Self-Test: Reading Changes in a Minibinder Against a Bacteroidota Esterase

Target, an esterase from Bacteroidota (possibly one domain of it): MKTRVLLMLFAFFGQIFSSAAQIRVEKEVDYAQEKGKVSNQLNIYYPADTVVKKGVVIFIHGGSWSSGKKETYWWLGRNLARKGLVAVLLNYGLAPDQEYPQMAADCAAAVTWVSKNIVRYGGNPERLFLMGHSAGGHLAELINADPQYLKAAGYQGKIKGMILNDAFGLDMNEYLSKADHDDNYYNFLRTFTENPEIWTKASPLNYVQQIKNPHLIFYGEKTYPAIQIQSERIQKQLTAEQVPSSIYVIKGKKHVGMISQMIFGSNQLYQKILDFVAKN
Binder, the 91-residue starting design: MSDKDFLDALAKYGLSLDLDDEQLDVVTTVYRFYQVAKKFGMDKKYVDFFERFLKNFDSDNLDTLVEELGEFLDSMPEEDQKIFEEGLKDE

A model of the two together, with the target as the first chain:
């Protein structure tokens, strides 16, 4: 009589070994002198075990320098923390209230705050990685490549590596000089002004000779041509400067899909980030 | 995400207007996934999970709910993930 009893016994043992790390979240942390200024706040996602110090990923959101907020990326913070990293999600001042130099200064102030304070959250201040998507990739690379911003913030460490996810704005002079003068063009001028000399100063690709840290670069197969071209160009220039880098073209992905795919913790980009952090 | 999607979630599940920005994003994301699961006739387990999540949402217990959500999302086959991923995009 009936063979169903045997299957129930095999299912029992699988459950004993399943364990999820507990995640803690610190929200609305002021990284600048003015308290309660939302554009100068960050959130920290971290494993509950703060004894073993961990690599730190500081994420800078996109949104054409004129929109976006850290709260939209709760899943990135959670997913990185569940994988044993400390994740920092920051806000920065947005256009039209701010232009790019203040945005970069905000990001540099956040990095400096993290370097001074992340130990209590289980982060190793000697293993800080900057990550950015789209416009956030521009800001991440700008403060890495142009030393003025981190120097002005009083940062005394070294950024251990860069993680670029479909970064936009690596060469804003090239982009804006060729762009149609549509609504997006004029919106970008709110950030970069009408002066091509400023576009050049704002472009991380003009500072590659000063970059010393490894890069992990992602872009979508179906993303915007400017992102494809300039992602390949920065890797080529890093190689010429003997700076380690890896570049991955993600099949079928468009611009927004390059970050939204990461809402799923099983997404392939997480293992590439973990390997990159472990190697460095 | 539109204000309409948020207001629809509030009306359907009796959620409070005093959610913080992260709680708001969690709720509207799950509601959008619920709508995608219904629209494409996906496995009943998706509709059931997302509906139960919204119905039982408790702002005082967000960390626990987000952990359960994350485990559920991580268990999906890649082809199902792509369907939901497309549902997060605006026009």
């Amino acid at each position: 009589m009936k063979t169903r009893v045997l299957l129930m016994l095999f299912a029992f043992f699988g459950q004993i070994f399943s364990s999820a790390a507990q995640i803690r979240v610190e929200k609305e942390v002021d990284y600048a002198q003015e308290k309660g200024k939302v554009s100068n706040q960050l959130n920290i996602y971290y494993p509950a075990d703060t004894v073993v110090k961990k690599g730190v990923v500081i994420f800078i959101h996109g949104g054409s320098w004129s929109s976006g907020k850290k709260e939209t990326y709760w899943w990135l913070g959670r997913n990185l923390a569940r994988k044993g990293l400390v994740a920092v999600l920051l806000n920065y001042g947005l256009a039209p209230d701010q232009e790019y130099p203040q945005m970069a200064a905000d990001c540099a102030a956040a990095v400096t705050w993290v370097s001074k304070n992340i130990v209590r959250y289980g982060g190793n201040p000697e293993r800080l990685f900057l990550m950015g998507h789209s416009a956030g990739g521009h800001l991440a690379e700008l403060i890495n490549a142009d030393p003025q911003y981190l120097k002005a913030a009083g940062y005394q460490g070294k950024i251990k590596g860069m993680i670029l996810n479909d970064a936009f704005g690596l060469d804003m002079n090239e982009y804006l000089s060729k762009a149609d003068h549509d609504d997006n063009y004029y919106n970008f001028l709110r950030t970069f002004t009408e002066n091509p000399e400023i576009w050049t100063k704002a472009s991380p690709l003009n500072y590659v000779q000063q970059i010393k840290n490894p890069h992990l670069i992602f872009y979508g197969e179906k993303t915007y041509p400017a992102i494809q071209i300039q992602s390949e160009r920065i890797q080529k220039q890093l190689t010429a400067e003997q700076v380690p880098s890896s570049i991955y073209v993600i099949k079928g992905k468009k611009h927004v899909g390059m970050i939204s795919q990461m809402i799923f913790g099983s997404n392939q980009l997480y293992q590439k980030i973990l390997d990159f952090v472990a190697k460095n | 995400m539109s204000d309409k999607d948020f207001l629809d979630a509030l009306a359907k599940y009796g959620l409070s207007l005093d959610l913080d920005d992260e709680q708001l994003d969690v709720v509207t994301t799950v509601y959008r996934f619920y709508q995608v699961a219904k629209k494409f006739g996906m496995d009943k387990k998706y509709v059931d999970f997302f509906e139960r999540f919204l119905k039982n949402f408790d702002s005082d217990n967000l960390d626990t709910l987000v952990e359960e959500l994350g485990e559920f999302l991580d268990s999906m086959p890649e082809e199902d993930q792509k369907i939901f991923e497309e549902g997060l995009k605006d026009e």

Esterases are enzymes that split ester bonds. The structures and the outcomes here are all computed by a model that scores predicted interfaces; nothing has been measured.

The target's site centers on a helix carrying Glu71, Thr72, Trp74, Arg78 and Arg82. Around it lie Lys27, Tyr45 and Lys69 on one side, and Lys253, Gln261, Ile263, Phe264, Gly265 and Ser266 on the other. It therefore offers positive charge, a large aromatic ring and some greasy surface.

The starting binder meets this site with three helices. On helix 2, Asp21 forms a salt bridge with target Lys69 but also sits near target Glu71, whose charge is the same as its own. Glu22 pairs with target Lys27 and hydrogen-bonds to target Tyr45, while Asp25, Val26 and Thr29 gather around target Trp74. On helix 4, Val66 and Leu69 also touch Trp74, Glu67, Glu71 and Asp74 form salt bridges with target arginines, and Leu73 meets target Phe264. On helix 5, Gln81 reaches target Phe264 and Ser266, and Glu85 pairs with target Lys253.

For each variant, try to guess the outcome before reading the result.

What happens when Gln81, on binder helix 5, is shortened by the change Q81N?

Result: Q81N is predicted to be very harmful, and the starting design remains the best design so far. Gln81 rests against target Phe264 and hydrogen-bonds to target Ser266. With asparagine the model finds no reliable placement for the binder, so no new contacts can be read. Asparagine has the same amide group on a shorter side chain, so it may not reach as well.

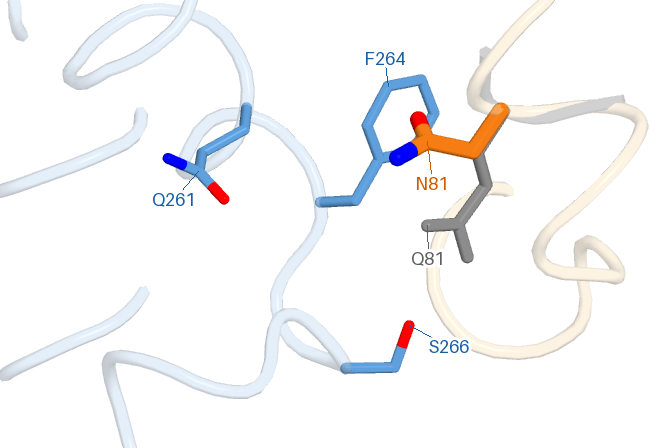
Close-up of Q81N laid onto the earlier design's pose, with the old side chain gray, the new one orange, and target Gln261, Phe264 and Ser266 blue. Throughout, dashed lines are the polar contacts of just the one model drawn; the text counts only contacts that most of the models share.

What if two acidic residues are replaced together, E22L on helix 2 and E85K on helix 5?

Result: The pair comes out far behind in the prediction, so the best design so far is unchanged. Glu22 pairs with target Lys27, hydrogen-bonds to target Tyr45 and touches target Glu71 and Trp74; Glu85 pairs with target Lys253. The variant has no dependable predicted pose. Losing one negative charge and reversing another beside target lysines probably hurts, but the two effects can't be separated.

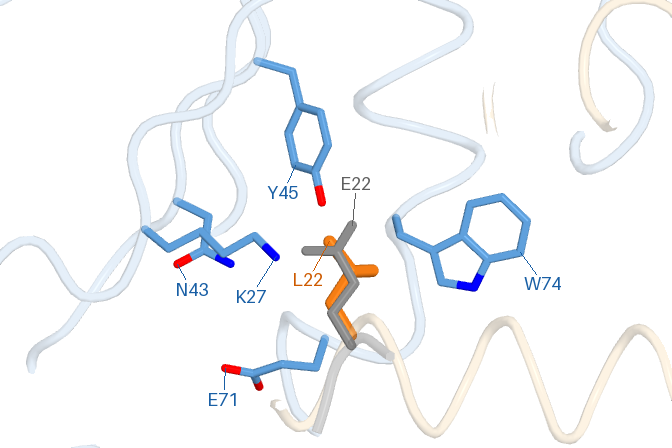
Close-up of E22L laid onto the earlier design's pose, with target Lys27, Asn43, Tyr45, Glu71 and Trp74.

What does D21E do, lengthening an acidic side chain on helix 2?

Result: Predicted binding is improved, and D21E is carried forward. Glu21 keeps the salt bridge with target Lys69 and the contact with target Glu71, and the clash of like charges is no longer flagged. The longer side chain may ease that conflict. Other pairings shift too: binder Asp20 gains a salt bridge with target Lys27 and Glu22 gains one with target Arg78, while binder Glu71 and Asp74 lose theirs with target Arg82 and Arg78.

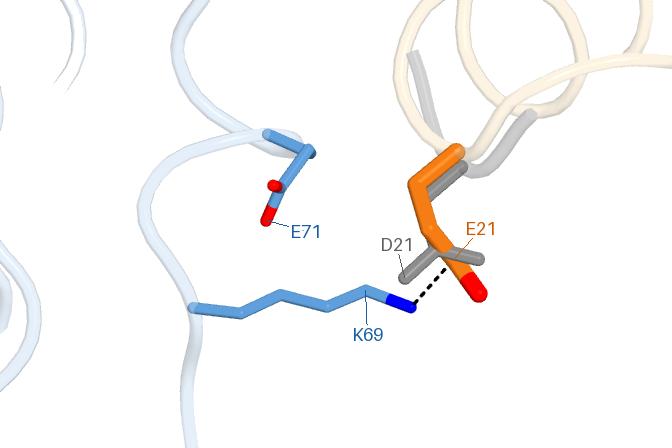
Close-up of D21E, with target Lys69 and Glu71.

What if D25S, on helix 2, is combined with P77K, in a loop?

Result: This variant is predicted to diminish binding strongly, and it is dropped. Asp25 touches and hydrogen-bonds to target Trp74; Ser25 instead hydrogen-bonds to the backbone of target Glu71. Residue 77 has no steady target contact before or after. The whole pose shifts, and target Arg78 loses its salt bridges with binder Glu22 and Asp63 and its contact with Val66. Those losses may account for much of the drop, though neither change can be blamed alone.

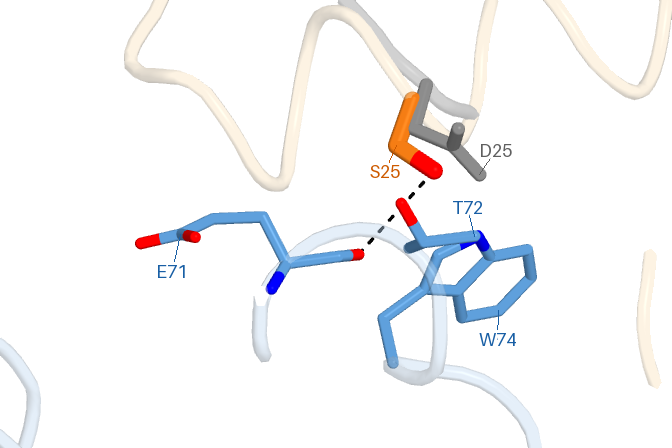
Close-up of D25S, with target Glu71, Thr72 and Trp74.

What if P77K is paired with Q81E, which gives position 81 a negative charge?

Result: Together they are predicted to be very harmful, and the best design so far stands. Pro77 has no steady target contact, whereas Gln81 holds target Phe264 and Ser266. The model gives no trustworthy pose for the variant, so the contacts don't explain the fall, and this pair doesn't show which change matters.

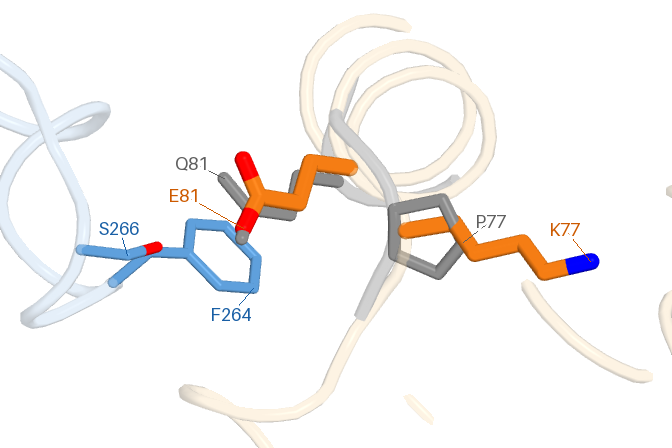
Close-up of Q81E and P77K laid onto the earlier design's pose, with target Phe264 and Ser266.

What do D25F, on helix 2, and L62A, on helix 4, do together?

Result: The pair comes out ahead in the prediction, and both changes are carried forward. Phe25 gives up Asp25's contacts with target Trp74 and lies against target Lys69, Glu71 and Thr72. Leu62 only grazes target Lys27, and Ala62 has no steady contact. Elsewhere, binder Thr29 gains a hydrogen bond to target Trp74 and Phe33 gains contact with target Phe264, while Glu85 loses a hydrogen bond to the backbone of target Gln261. Phenylalanine's larger surface may help, but the credit belongs to the pair.

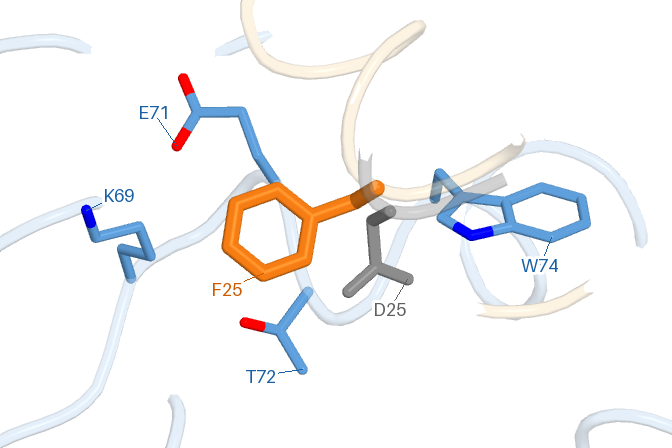
Close-up of D25F, with target Lys69, Glu71, Thr72 and Trp74.

What if helix 2 is changed at two places, E21D and F25S?

Result: Predicted binding is about the same, so the best design so far stays as it was. Asp21 loses the salt bridge with target Lys69 and sits near the like charges of target Glu28 and Glu71. Ser25 touches only target Glu71, where Phe25 also reaches Lys69 and Thr72. The contacts look poorer, yet the prediction hardly moves, and they don't explain why. It is a caution against crediting either Glu21 or Phe25 too firmly.

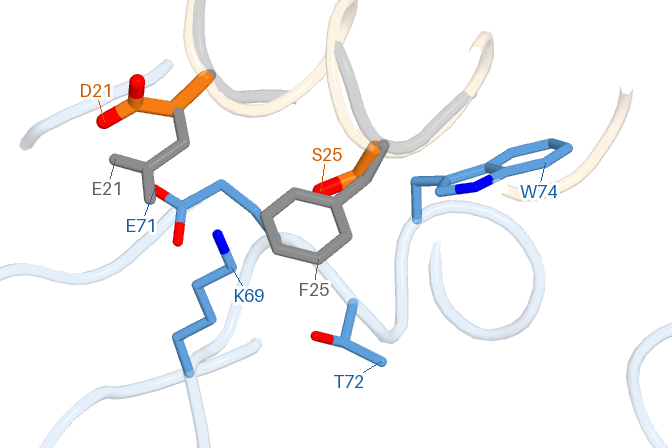
Close-up of F25S and E21D, with target Lys69, Glu71, Thr72 and Trp74.

What does E71D do, shortening an acidic side chain on binder helix 4?

Result: The change is predicted to be harmless, and it isn't carried forward. In the best design so far, binder Glu71 makes only slight contact with target Arg82, and Asp71 does the same. The charge is kept and little contact is at stake, which fits the flat outcome.

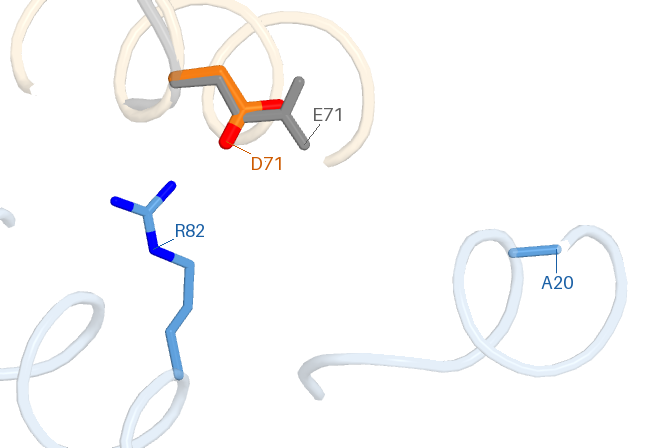
Close-up of E71D, with target Ala20 and Arg82.

What if position 81 receives a large aromatic side chain, through Q81F?

Result: Q81F falls far behind in the prediction, and the best design so far is kept. Gln81 touches target Phe264 and hydrogen-bonds to target Ser266. Phenylalanine could suit a greasy neighbor, but its side chain can't make that hydrogen bond, which may be part of the problem. The model offers no reliable pose to check this against.

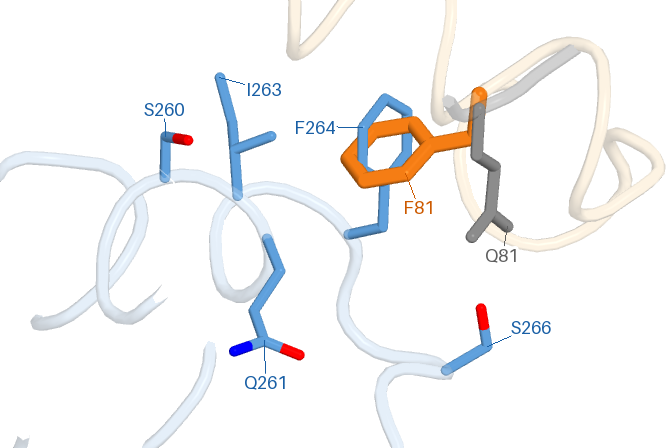
Close-up of Q81F laid onto the earlier design's pose, with target Ser260, Gln261, Ile263, Phe264 and Ser266.

What does Q81E do when it is the only change?

Result: Predicted binding is greatly reduced, and the change is rejected. Glu81 is nearly the size of Gln81 and still shows the contact with target Phe264 and the hydrogen bond to target Ser266. However, the pose shifts, and binder Thr29 loses its hydrogen bond to target Trp74. The added negative charge may be unwelcome here, but the local contacts don't explain so large a drop.

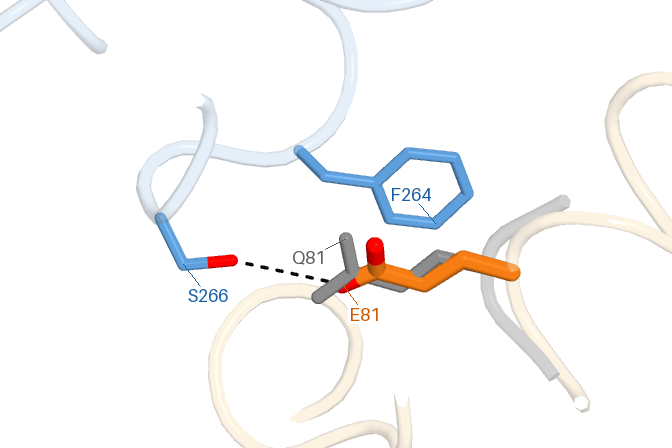
Close-up of Q81E, with target Phe264 and Ser266.

What if the charge at position 74, on binder helix 4, is reversed by D74K?

Result: D74K is predicted to be very harmful, so Asp74 stays. Its side chain hydrogen-bonds to the backbone of target Gly265 and rests against that residue. With lysine, no confident placement emerges. A positive charge is likely to be a poor fit near the target's arginines.

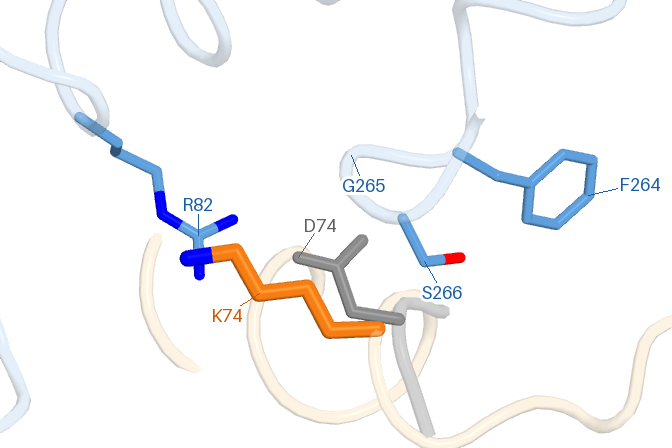
Close-up of D74K laid onto the earlier design's pose, with target Arg82, Phe264, Gly265 and Ser266.

What does G70L do, adding a greasy side chain on helix 4?

Result: The change is predicted to boost binding, and it is carried forward. Gly70 merely grazes target Arg82, whereas Leu70 lies against target Trp74, Arg78 and Arg82. Binder Phe33 loses its contact with target Phe264 in exchange. The new nonpolar surface against Trp74 is a likely reason for the gain, and here a single change earns it.

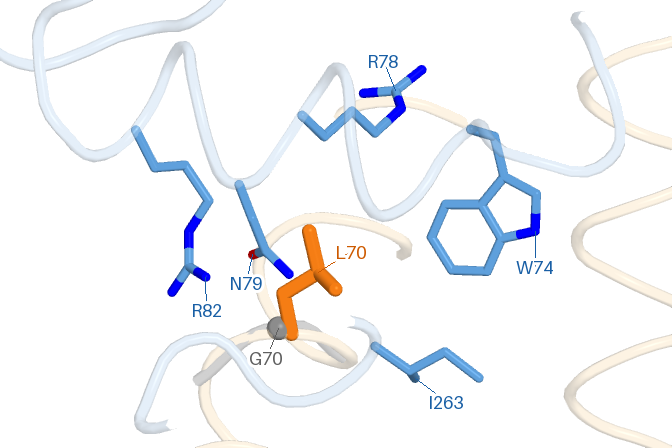
Close-up of G70L, with target Trp74, Arg78, Asn79, Arg82 and Ile263.

What does A9V do, on helix 1?

Result: Predicted binding is unchanged, and the best design so far remains. Neither Ala9 nor Val9 has a steady target contact. Binder Glu67 picks up contacts with target Ala21 and Gln22, including a hydrogen bond to the backbone of Gln22, but they bring no predicted gain.

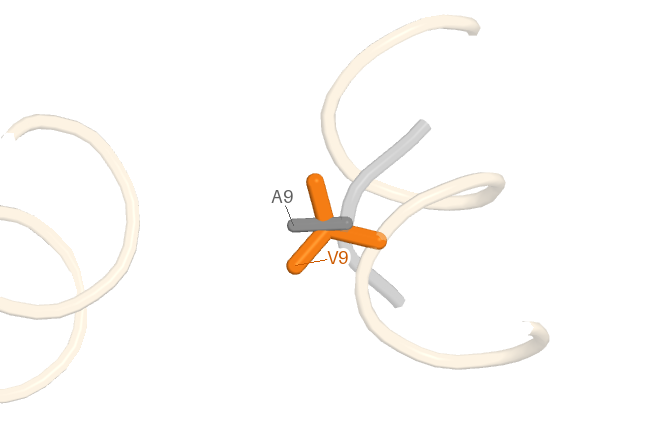
Close-up of A9V, with no target residue close enough to be drawn.

What does P77K do alone, in its loop?

Result: It is predicted to be harmless, and the best design so far is unchanged. Neither Pro77 nor Lys77 makes a steady target contact, which fits the result. This hints that the partner changes did most of the harm in the two earlier pairs, although those were made on earlier designs.

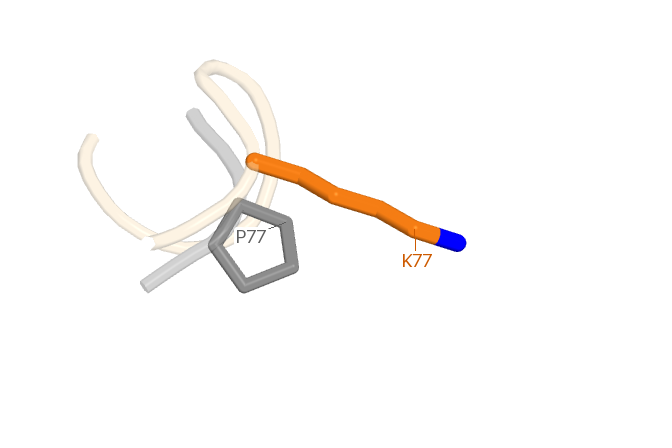
Close-up of P77K, with no target residue close enough to be drawn.

What if the charge at position 8, on helix 1, is reversed by D8K?

Result: The prediction barely moves, so D8K isn't kept. Asp8 and Lys8 both lack steady contact with the target. Even a reversed charge seems to matter little this far from the interface.

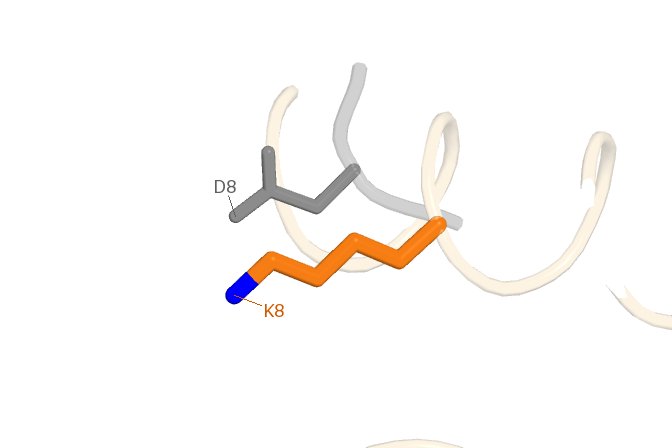
Close-up of D8K, with no target residue close enough to be drawn.

What does E67D do, shortening another acid on helix 4?

Result: Predicted binding stays level, and the best design so far is retained. Glu67 forms a salt bridge with target Arg82; Asp67 loses it and only brushes target Ala21 and Ile23. Binder Glu71 takes up a salt bridge with Arg82 instead, which may explain why nothing is lost overall.

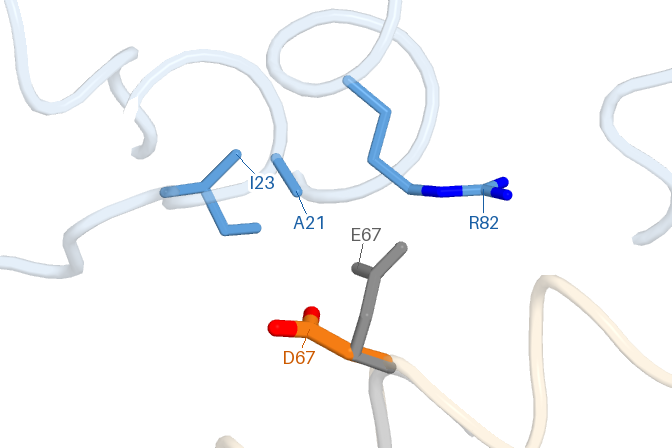
Close-up of E67D, with target Ala21, Ile23 and Arg82.

The overall best design carries D21E, D25F, L62A and G70L, and it is predicted to bind far better than the start: MSDKDFLDALAKYGLSLDLDEEQLFVVTTVYRFYQVAKKFGMDKKYVDFFERFLKNFDSDNADTLVEELLEFLDSMPEEDQKIFEEGLKDE

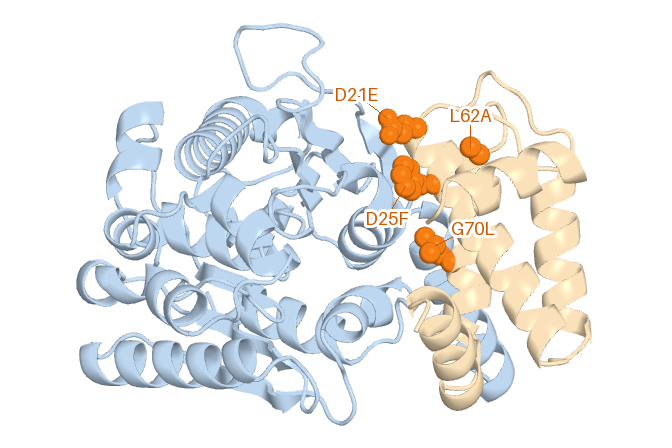
The whole final complex, with the target pale blue, the binder pale orange, and the side chains that differ from the start as orange spheres.

What does this target want from a binder? The predictions favor nonpolar contact around target Trp74. Val26, Thr29, Val66 and Leu70 supply it, and G70L is the clearest support because it was tested alone.

They also favor acids facing the target's lysines and arginines: Asp20, Glu21 and Glu22 on the Lys27 and Lys69 side, and Asp63, Glu67 and Asp74 near Arg78 and Arg82. Avoid a positive charge at position 74. Positions 67 and 71 accept either acid. Replacing Glu22 and Glu85 is unpromising, but they were changed only together.

Keep glutamine at position 81, beside target Phe264 and Ser266: a shorter amide, an aromatic ring and an acid are all predicted to be very harmful there.

Hold the lessons on helix 2 more loosely. D21E helps alone and D25F helps alongside L62A, yet undoing positions 21 and 25 together, with aspartate and serine, costs almost nothing in the prediction. Finally, positions 8, 9 and 77 lie away from the interface, and the single changes tried there neither help nor hurt.